# Fitting a nanobody to obscurin-like protein 1

The starting design is a nanobody that lies across the strands and neighbouring loops of an Ig-like domain from human obscurin-like protein 1, using all three CDR loops and part of its framework.

Target sequence: PPVHIVDPREHVFVHAITSECVMLACEVDREDAPVRWYKDGQEVEESDFVVLENEGPHRRLVLPATQPSDGGEFQCVAGDECAYFTVTIT

Starting nanobody: EVQLVESGGGLVQPGRSLTLSCAASGFIDDDSFEGWYRQAPGKQRELVAAIYRDRLFYADSVKGRFTISRDNAKNSIYLQMNSLRPEDTALYYCARTVYENHVTRTVWGQGTQVTVSS

The predicted pose of the binder on its target:
């Protein structure tokens, strides 16, 4: 059956200050459903500065220590559905 | 609502150790990103060390010298600072970041001064 994103249901806007941690989260309706995260159209990969985490129905992207260049347009994609986040770091 | 209170700062000689403590007035769960940041005069605030779930983060400049830990029973995190250097002099802040209602929100403590000098 198709997977659905139950949260967020609207475009999310996040504002943070340089050095602050930023967290983005989606909730899906199936705990076994994979997601992919994108920043400005490029698939996000885990690194020392980017954490991708799944817990139950929750899918999280964490930026532990942000710089302005970490801002951008983020997307969480589950099946045919997408959640959108605009992150501004000053 | 969570409030954070740092303690343990002071004036110490190079090579000595300090332990910073950060007590939280509310519940800390595994979903929060908790960490120590520092800001030296004329510089931007930087992450020193953090805990997120089972992951630990350290700035390159402190790896091997500083250790972050958490005591959930006391709602506290700690920063053990060994082999202190003059360049570690800064105002040290505890911070807790949570995701709530589609917003990332960071709560900061007031800061505790660490001065490393002869």
């Amino acid at each position: 059956p198709p997977v659905h994103i139950v949260d967020p249901r609207e475009h999310v806007f996040v504002h943070a200050i340089t050095s602050e941690c930023v967290m983005l989260a989606c909730e899906v309706d199936r705990e076994d459903a994979p997601v992919r995260w994108y920043k400005d159209g490029q698939e996000v990969e885990e690194s020392d500065f980017v954490v991708l985490e799944n817990e139950g129905p929750h899918r999280r992207l964490v930026l532990p220590a942000t710089q302005p260049s970490d801002g951008g347009e983020f997307q969480c994609v589950a099946g045919d559905e997408c959640a959108y986040f605009t992150v501004t770091i000053t | 609502e969570v409030q954070l209170v740092e303690s343990g700062g002071g004036l110490v000689q190079p090579g000595r150790s300090l332990t910073l403590s950060c007590a939280a007035s509310g519940f800390i769960d595994d979903d929060s990103f908790e960490g120590w940041y520092r800001q030296a005069p004329g510089k931007q605030r930087e992450l020193v060390a953090a805990i997120y779930r089972d992951r630990l983060f350290y700035a390159d400049s402190v790896k091997g010298r500083f250790t972050i830990s958490r005591d959930n029973a006391k709602n506290s995190i700690y920063l053990q600072m060994n082999s202190l250097r003059p360049e570690d002099t800064a105002l040290y802040y505890c911070a807790r970041t949570v995701y709530e209602n589609h917003v990332t929100r960071t709560v900061w403590g007031q800061g505790t001064q660490v001065t490393v000098s002869s």

Residues are numbered sequentially along each chain, not by an antibody scheme. The nanobody's Phe33, Tyr52, Phe57, Thr97 and Tyr99 cover a largely hydrophobic patch that includes the target's Cys21, Met23, Val51, Val62 and Pro64. In CDR2, Arg53 and Arg55 pair with target glutamates, while His102 in CDR3 reaches the target's Asp7.

All structures and outcomes here are computed predictions, untested by experiment. Each mutant is built on and compared with the current lead, initially this design, and mutations are always in the nanobody.

## 1. R53K/T104I

Does R53K/T104I make the nanobody a better binder? No, it is predicted to be about the same. Lys53 keeps arginine's salt bridges to the target's Glu53 and Glu55. In CDR3, Ile104 lacks the hydroxyl for threonine's hydrogen bond to the backbone of target Met23, but adds packing against target Val14, possibly an even trade.

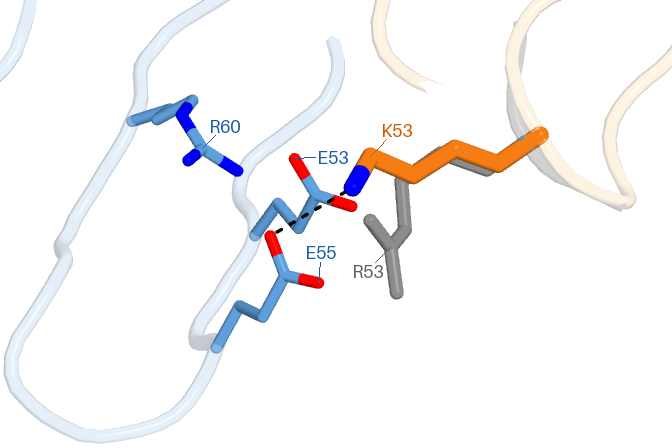
R53K beside target Glu53, Glu55 and Arg60, with the old side chain gray, the new one orange and target residues blue. Only one of the repeated predictions is pictured each time, with dashes for its possible hydrogen bonds; a bond that most other predictions lack is treated as absent in the text.

## 2. F33L/V98T/T104I

Is the target held more firmly with F33L/V98T/T104I? No, the predicted hold is slightly looser. Leu33 in CDR1 still meets the target's Cys21 and Pro64, and position 98 in CDR3 still only grazes target Met23. Ile104 again exchanges a hydrogen bond for packing, and the nanobody's Phe57 slips off target Pro64. Either loss might contribute.

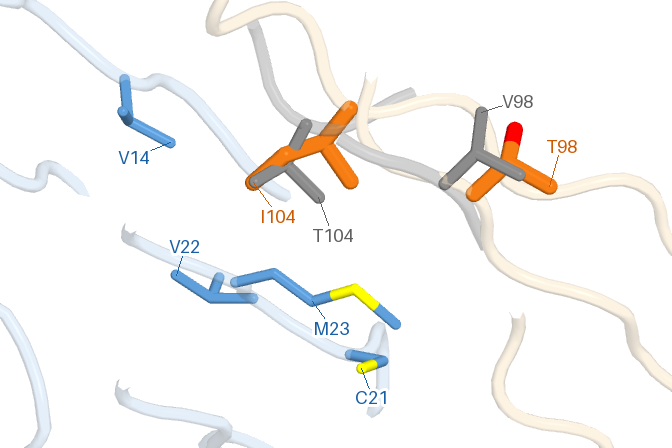
T104I and V98T with target Val14, Cys21, Val22 and Met23.

## 3. R53K/V98T/R105T

Could R53K/V98T/R105T weaken the interaction? That is unlikely, as predicted binding stays similar. Lys53 rests against the target's Glu53 and Glu55, though it bridges only to Glu55. Thr98 hardly reaches the target, and CDR3 position 105 has no lasting contact before or after, which may be why removing its charge is tolerated.

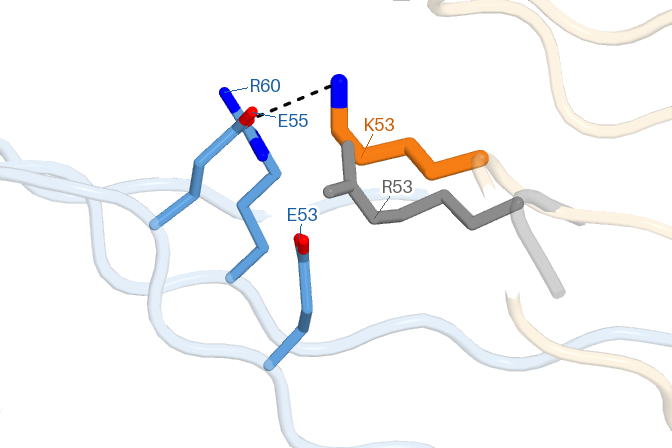
R53K near target Glu53, Glu55 and Arg60.

## 4. F33L/Y99L

Does F33L/Y99L improve the binder? No, the prediction is essentially unchanged. Leu33 preserves the contacts with target Cys21 and Pro64. Leu99 in CDR3 keeps the target's Met23 and Ala25 but lets go of its Leu24. Smaller hydrophobic side chains appear able to stand in for both aromatic rings.

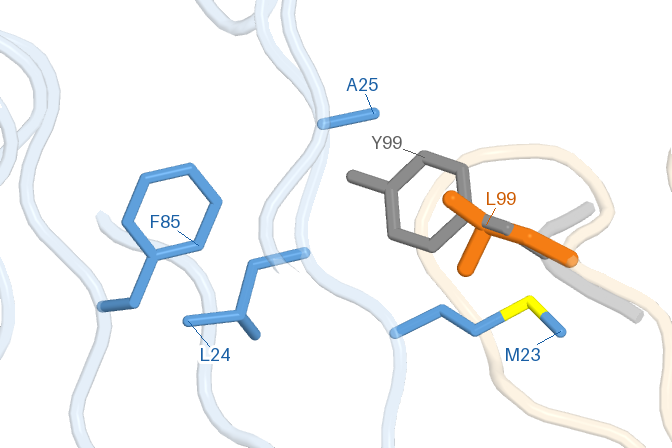
Y99L with target Met23, Leu24 and Ala25.

## 5. S32V/T97L/Y99I

Would S32V/T97L/Y99I tighten the grip on the target? No, the modelled grip is far weaker. Leu97 in CDR3 adds target Met23 to threonine's contact with target Cys21, but Val32 in CDR1 makes no stable contact. Ile99 only brushes target Met23, where tyrosine lay along three strand residues. Isoleucine branches close to the backbone and may fit poorly here, though its effect is not isolated.

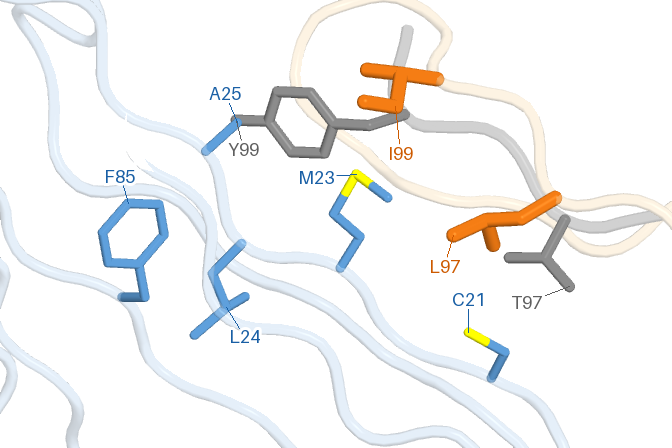
Y99I and T97L with target Cys21, Met23, Leu24 and Ala25.

## 6. F33L/Y52W/T104I

Might F33L/Y52W/T104I weaken binding? Yes, a large loss is predicted. Trp52 in CDR2 keeps tyrosine's hydrogen bond to target Glu53, but leaves the target's Val51 and meets its Arg60. Leu33 loses target Pro64, and Ile104 lacks threonine's hydrogen bond. Since F33L and T104I appeared together in mutant 2 at little cost, the bulky tryptophan is the likeliest cause.

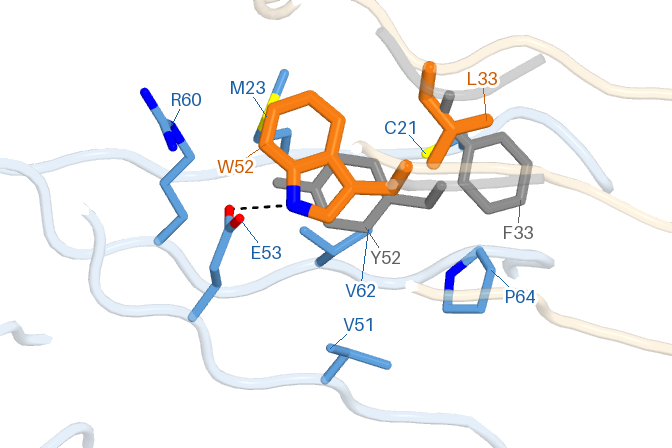
Y52W and F33L among target Cys21, Val51, Glu53, Arg60 and Pro64.

## 7. F33L/V98T/Y99L

Does F33L/V98T/Y99L make a better binder? Yes, it is predicted to, and it becomes the current lead. Leu33 retains target Cys21 and Pro64, while Leu99 narrows its packing to target Met23. The nanobody's Thr97 now also touches that methionine, and its Tyr37 hydrogen-bonds to the backbone of target Pro64.

Only V98T separates this from mutant 4, so it matters in this setting. Yet Thr98 scarcely meets the target, and mutants 2 and 3 carried it without benefit. Its effect may be indirect, perhaps through the shape of CDR3.

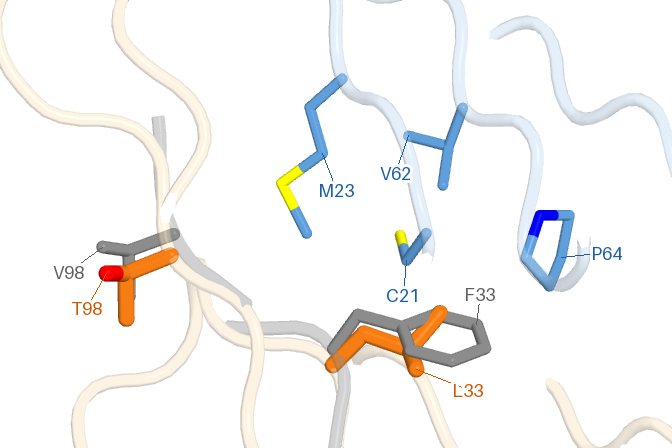
F33L and V98T with target Cys21, Met23, Val62 and Pro64.

## 8. R55Y/Y58F

Does R55Y/Y58F leave the target more firmly bound? Yes, predicted binding is firmer, and both CDR2 mutations join the current lead. Arg55's salt bridge to target Glu46 gives way to a tyrosine lying against target Val51 and Glu53, and the nanobody's Leu47 gains target Pro64. Position 58 only skims target Phe49 either way. Covering surface with a ring may outweigh the charge pair, but neither mutation is tested alone.

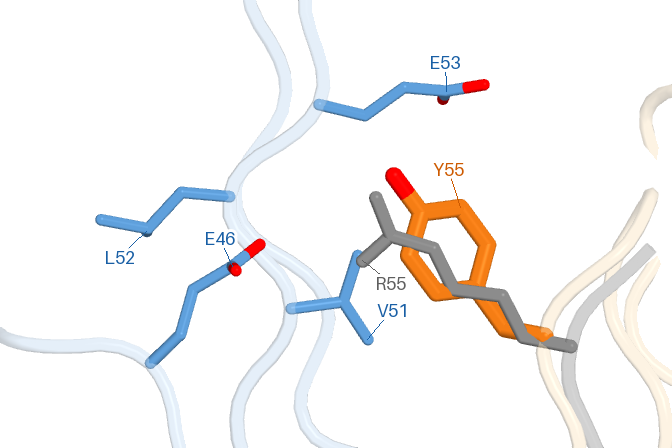
R55Y with target Glu46, Val51 and Glu53.

## 9. Y52R/L99E/H102G

Could Y52R/L99E/H102G weaken the interaction? Yes, it is predicted to be far weaker. Arg52 forms a salt bridge with target Glu53, but loses target Val62 and sits near the like-charged target Arg60. Glu99 puts a charge against the hydrophobic Met23 and Ala25 of the target. Gly102, with no side chain, gives up histidine's hold on target Asp7, Pro8 and Val12. All three could contribute.

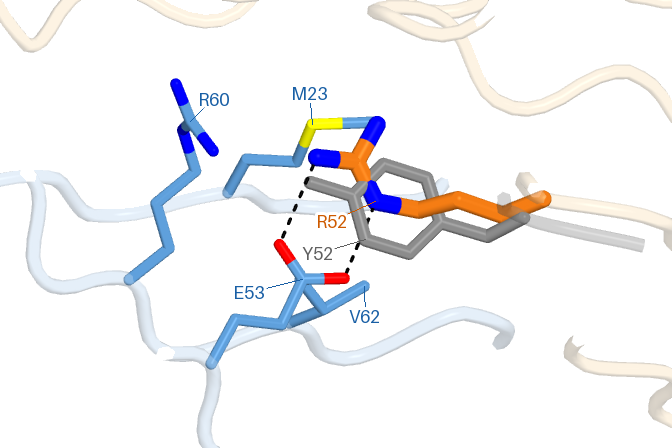
Y52R among target Met23, Glu53, Arg60 and Val62.

## 10. F57L/T97V

Is the nanobody a better binder with F57L/T97V? No, it is modelled as about equal. Leu57 in CDR2 covers target Val51 and Pro64 as phenylalanine did. Val97, similar in shape to threonine, keeps target Cys21 and Met23. The nanobody's Leu33 loses its packing, but its Tyr37 settles against target Pro64, perhaps compensating.

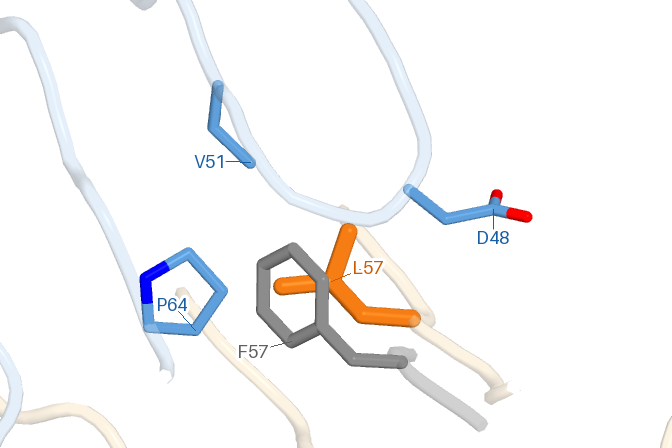
F57L with target Asp48, Val51 and Pro64.

## 11. L33I/Y55F/T97M

Would L33I/Y55F/T97M hold the target more firmly? No, the predicted hold is much weaker. Phe55 keeps tyrosine's packing on target Val51 and Glu53. Ile33, however, moves from the target's Cys21 and Pro64 to its Met23 and Val62, and the longer Met97 loses target Met23. This rearrangement suggests that the central patch is sensitive to shape as well as hydrophobicity.

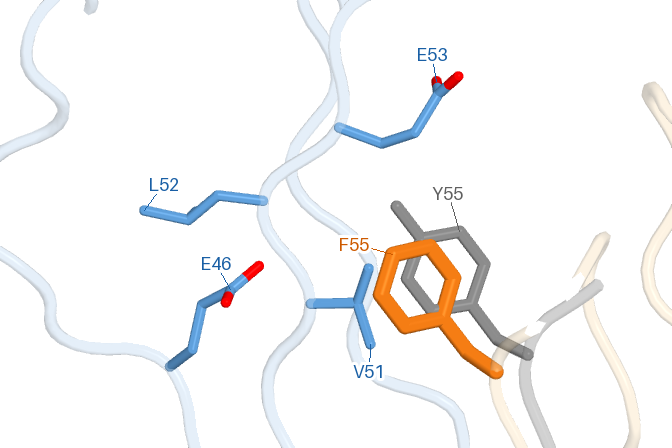
Y55F near target Val51, Leu52 and Glu53.

## 12. D30R/D31N/E100R

Could D30R/D31N/E100R loosen the complex? Probably not: it is predicted to bind slightly better, and becomes the current lead. In CDR1, Arg30 makes a salt bridge to target Glu55 where aspartate had no stable partner, and Asn31 removes a negative charge near that same glutamate. Position 100 in CDR3 has no lasting contact in either form. Better charge matching plausibly explains the small gain.

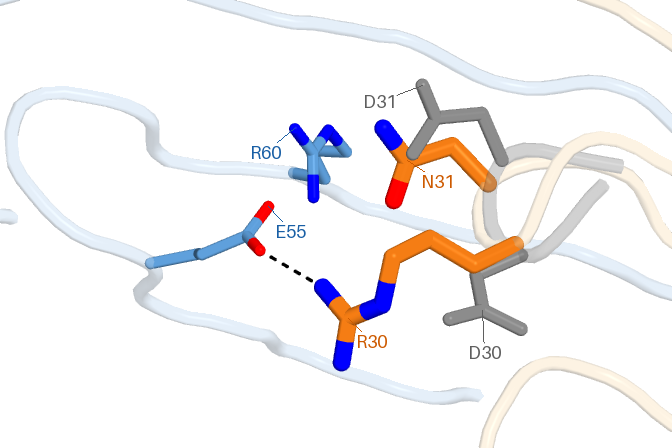
D31N and D30R with target Glu55 and Arg60.

## 13. R53K/T106I

Does R53K/T106I improve binding? No, the computed result is much the same. Lys53 maintains the salt bridges to target Glu53 and Glu55, suggesting that charge is what counts there. Ile106 in CDR3 leans on target Glu20 as threonine did. The nanobody's Thr104 loses its hydrogen bond to target Met23 without evident cost.

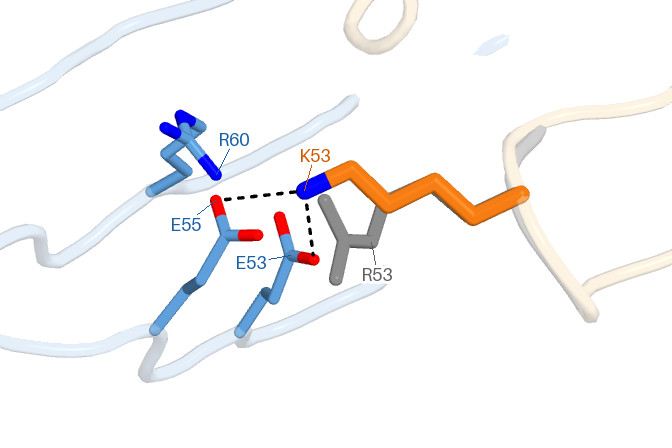
R53K alongside target Glu53, Glu55 and Arg60.

## 14. R30D/R53K/Y55R

Is the target bound more firmly with R30D/R53K/Y55R? No, about as firmly, according to the prediction. Asp30 gives up the bridge to target Glu55, Lys53 keeps both of its own, and Arg55 regains target Glu46 while touching target Val51. Two earlier mutations are thus reversed at no clear cost, so neither Arg30 nor Tyr55 looks essential.

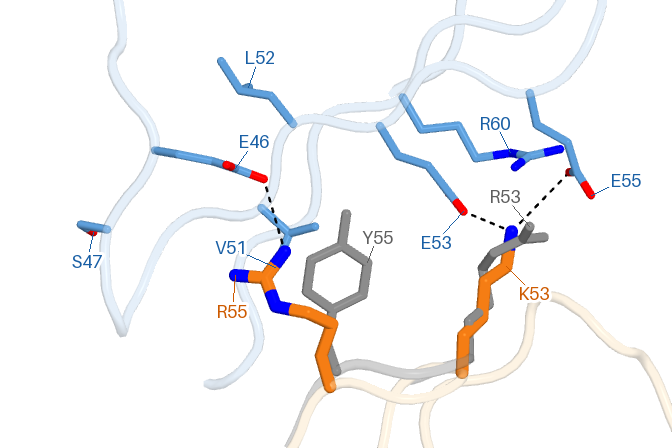
R53K and Y55R with target Glu46, Val51, Glu53 and Glu55.

## 15. S32W/T97V/T106R

Might S32W/T97V/T106R weaken the interaction? Yes, predicted binding falls sharply. Trp32 presses on target Met23 and Arg60, where serine made almost no contact, and Val97 keeps threonine's partners. Arg106 adds a salt bridge to target Glu20 and a hydrogen bond to the backbone of target Cys21. These gains don't explain the result, though the bulkier side chains may shift the nanobody, whose Gln44, Arg45 and Arg53 all lose some packing.

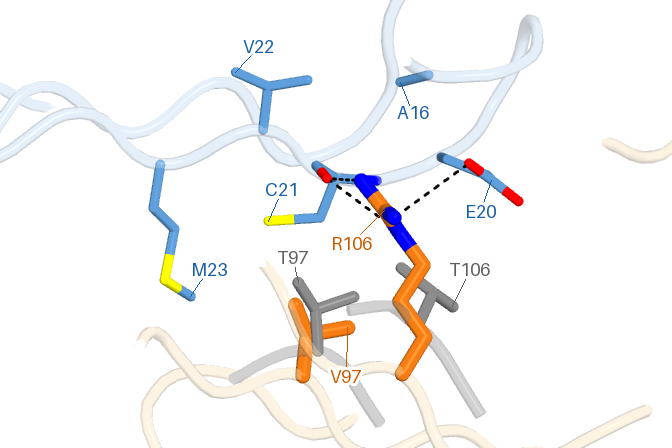
T106R and T97V with target Glu20, Cys21 and Met23.

## 16. Y52N/T97W/H102W

Does Y52N/T97W/H102W make a better binder? No, a far worse one is predicted. The small Asn52 keeps the hydrogen bond to target Glu53 but none of tyrosine's packing. Trp102 touches target Asp7 and Ala25, but loses the hydrogen bond to the former and the contacts with target Pro8 and Val12. Trp97 gains contacts around target Cys21 and Val22, yet may crowd the nanobody's Leu33, which leaves that cysteine.

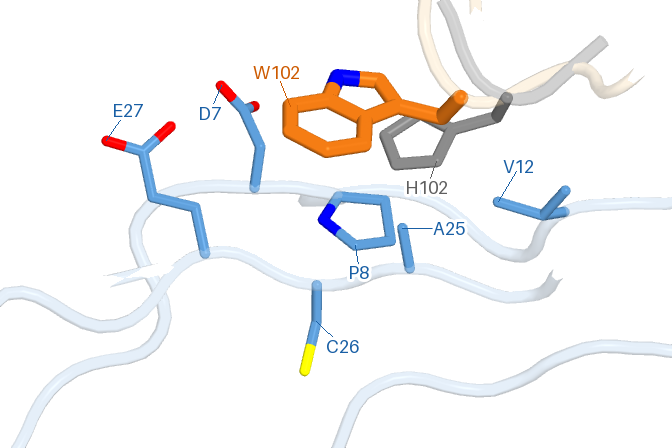
H102W with target Asp7, Pro8, Val12 and Ala25.

## 17. R30Y/L99Y/T104M

Would R30Y/L99Y/T104M give a firmer hold? No, the expected hold is weaker. Tyr30 cannot make the salt bridge to target Glu55, and Met104 replaces a hydrogen bond with packing on target Val14, Val22 and Met23. Tyr99 adds target Ala25, while the nanobody's Thr97 loses target Met23. The added hydrophobic contact apparently fails to repay these losses.

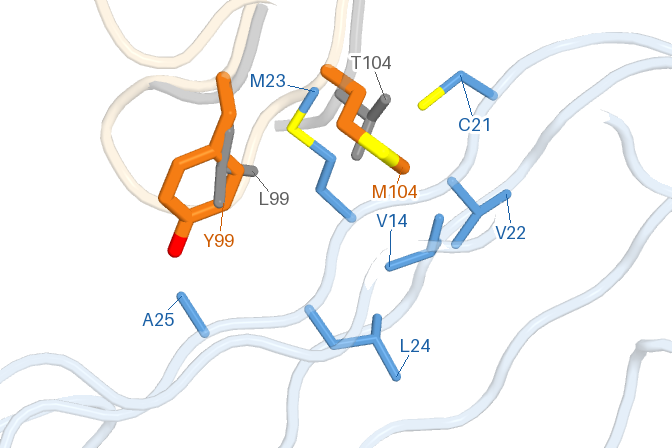
T104M and L99Y with target Val14, Val22, Met23 and Ala25.

## 18. F58V/T97F

Could F58V/T97F weaken binding? That is unlikely, since the prediction stays about level. Val58, like phenylalanine, only skims target Phe49. Phe97 keeps target Cys21 and trades the target's Met23 for its Glu20. A large residue can apparently be accommodated here, even though the nanobody's Arg30 loses its salt bridge and its Thr104 loses its hydrogen bond.

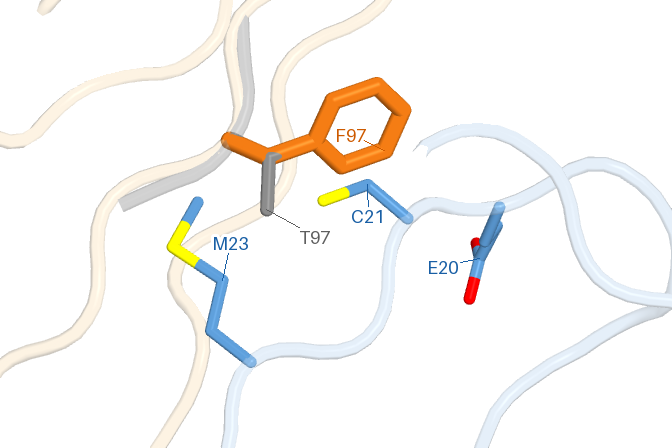
T97F with target Glu20, Cys21 and Met23.

## 19. F57K/T97Y/H102V

Does F57K/T97Y/H102V improve the binder? No, it is predicted to be far worse, and its placement is too uncertain to read contacts from. In the current lead, Phe57 covers target Val51 and Pro64, Thr97 meets target Cys21 and Met23, and His102 hydrogen-bonds to target Asp7. Lysine may suit that hydrophobic spot poorly, and valine cannot supply histidine's bond, but the cause remains conjecture.

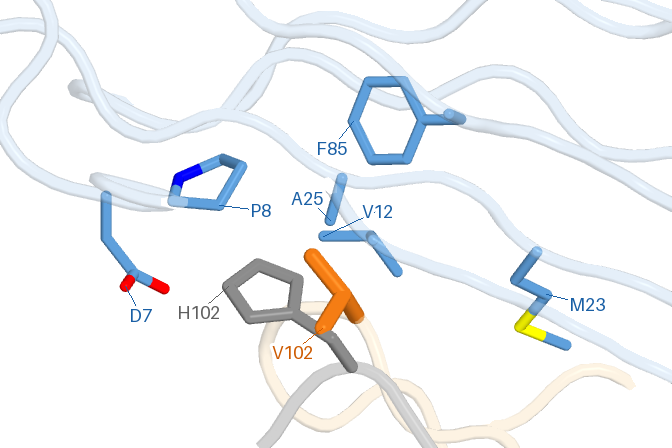
H102V with target Asp7, Pro8 and Val12.

## What this target wants

The best design is mutant 12, which carries D30R/D31N/F33L/R55Y/Y58F/V98T/Y99L/E100R. It is predicted to bind far better than the starting design, with a confidently modelled interface.

Final nanobody: EVQLVESGGGLVQPGRSLTLSCAASGFIDRNSLEGWYRQAPGKQRELVAAIYRDYLFFADSVKGRFTISRDNAKNSIYLQMNSLRPEDTALYYCARTTLRNHVTRTVWGQGTQVTVSS

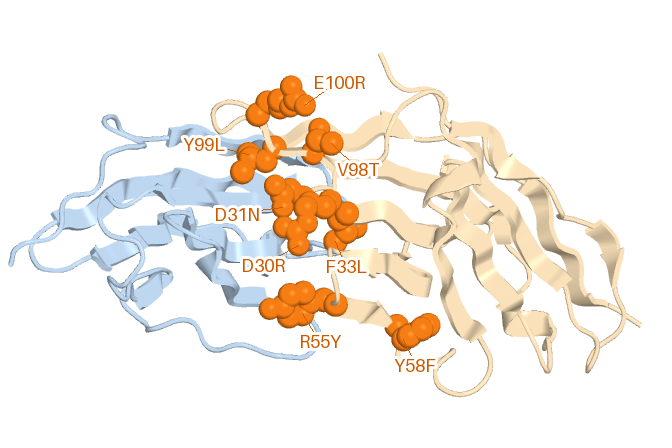
The final complex, with the target pale blue, the nanobody pale orange and side chains that differ from the start as orange spheres.

The predictions favor well-fitted cover of the target's Cys21, Met23, Val51, Val62 and Pro64. On the nanobody, that means leucine at 33 and 99 together with Thr98, phenylalanine or leucine at 57, and Tyr52, which both packs and hydrogen-bonds. Threonine is a sound choice at 97, where valine and phenylalanine are each tolerated in one combination.

Around that centre, they favor arginine or lysine at nanobody position 53, facing target Glu53 and Glu55, and more tentatively a less acidic CDR1. Position 55 accepts tyrosine or arginine. The nanobody's His102 and Thr104 supply hydrogen bonds to target Asp7 and the backbone of target Met23, while its framework Tyr37, Arg45 and Trp108 hold the target's loops.

The predictions argue against replacing the nanobody's Tyr52 or His102, or enlarging its Ser32, since every mutant that does so fares far worse. They also discourage isoleucine at 33 or 99 and charge at 57 or 99, and show no gain from a hydrophobic residue at 104. These mutations always come with others, so each warning is an inference from the combinations tried.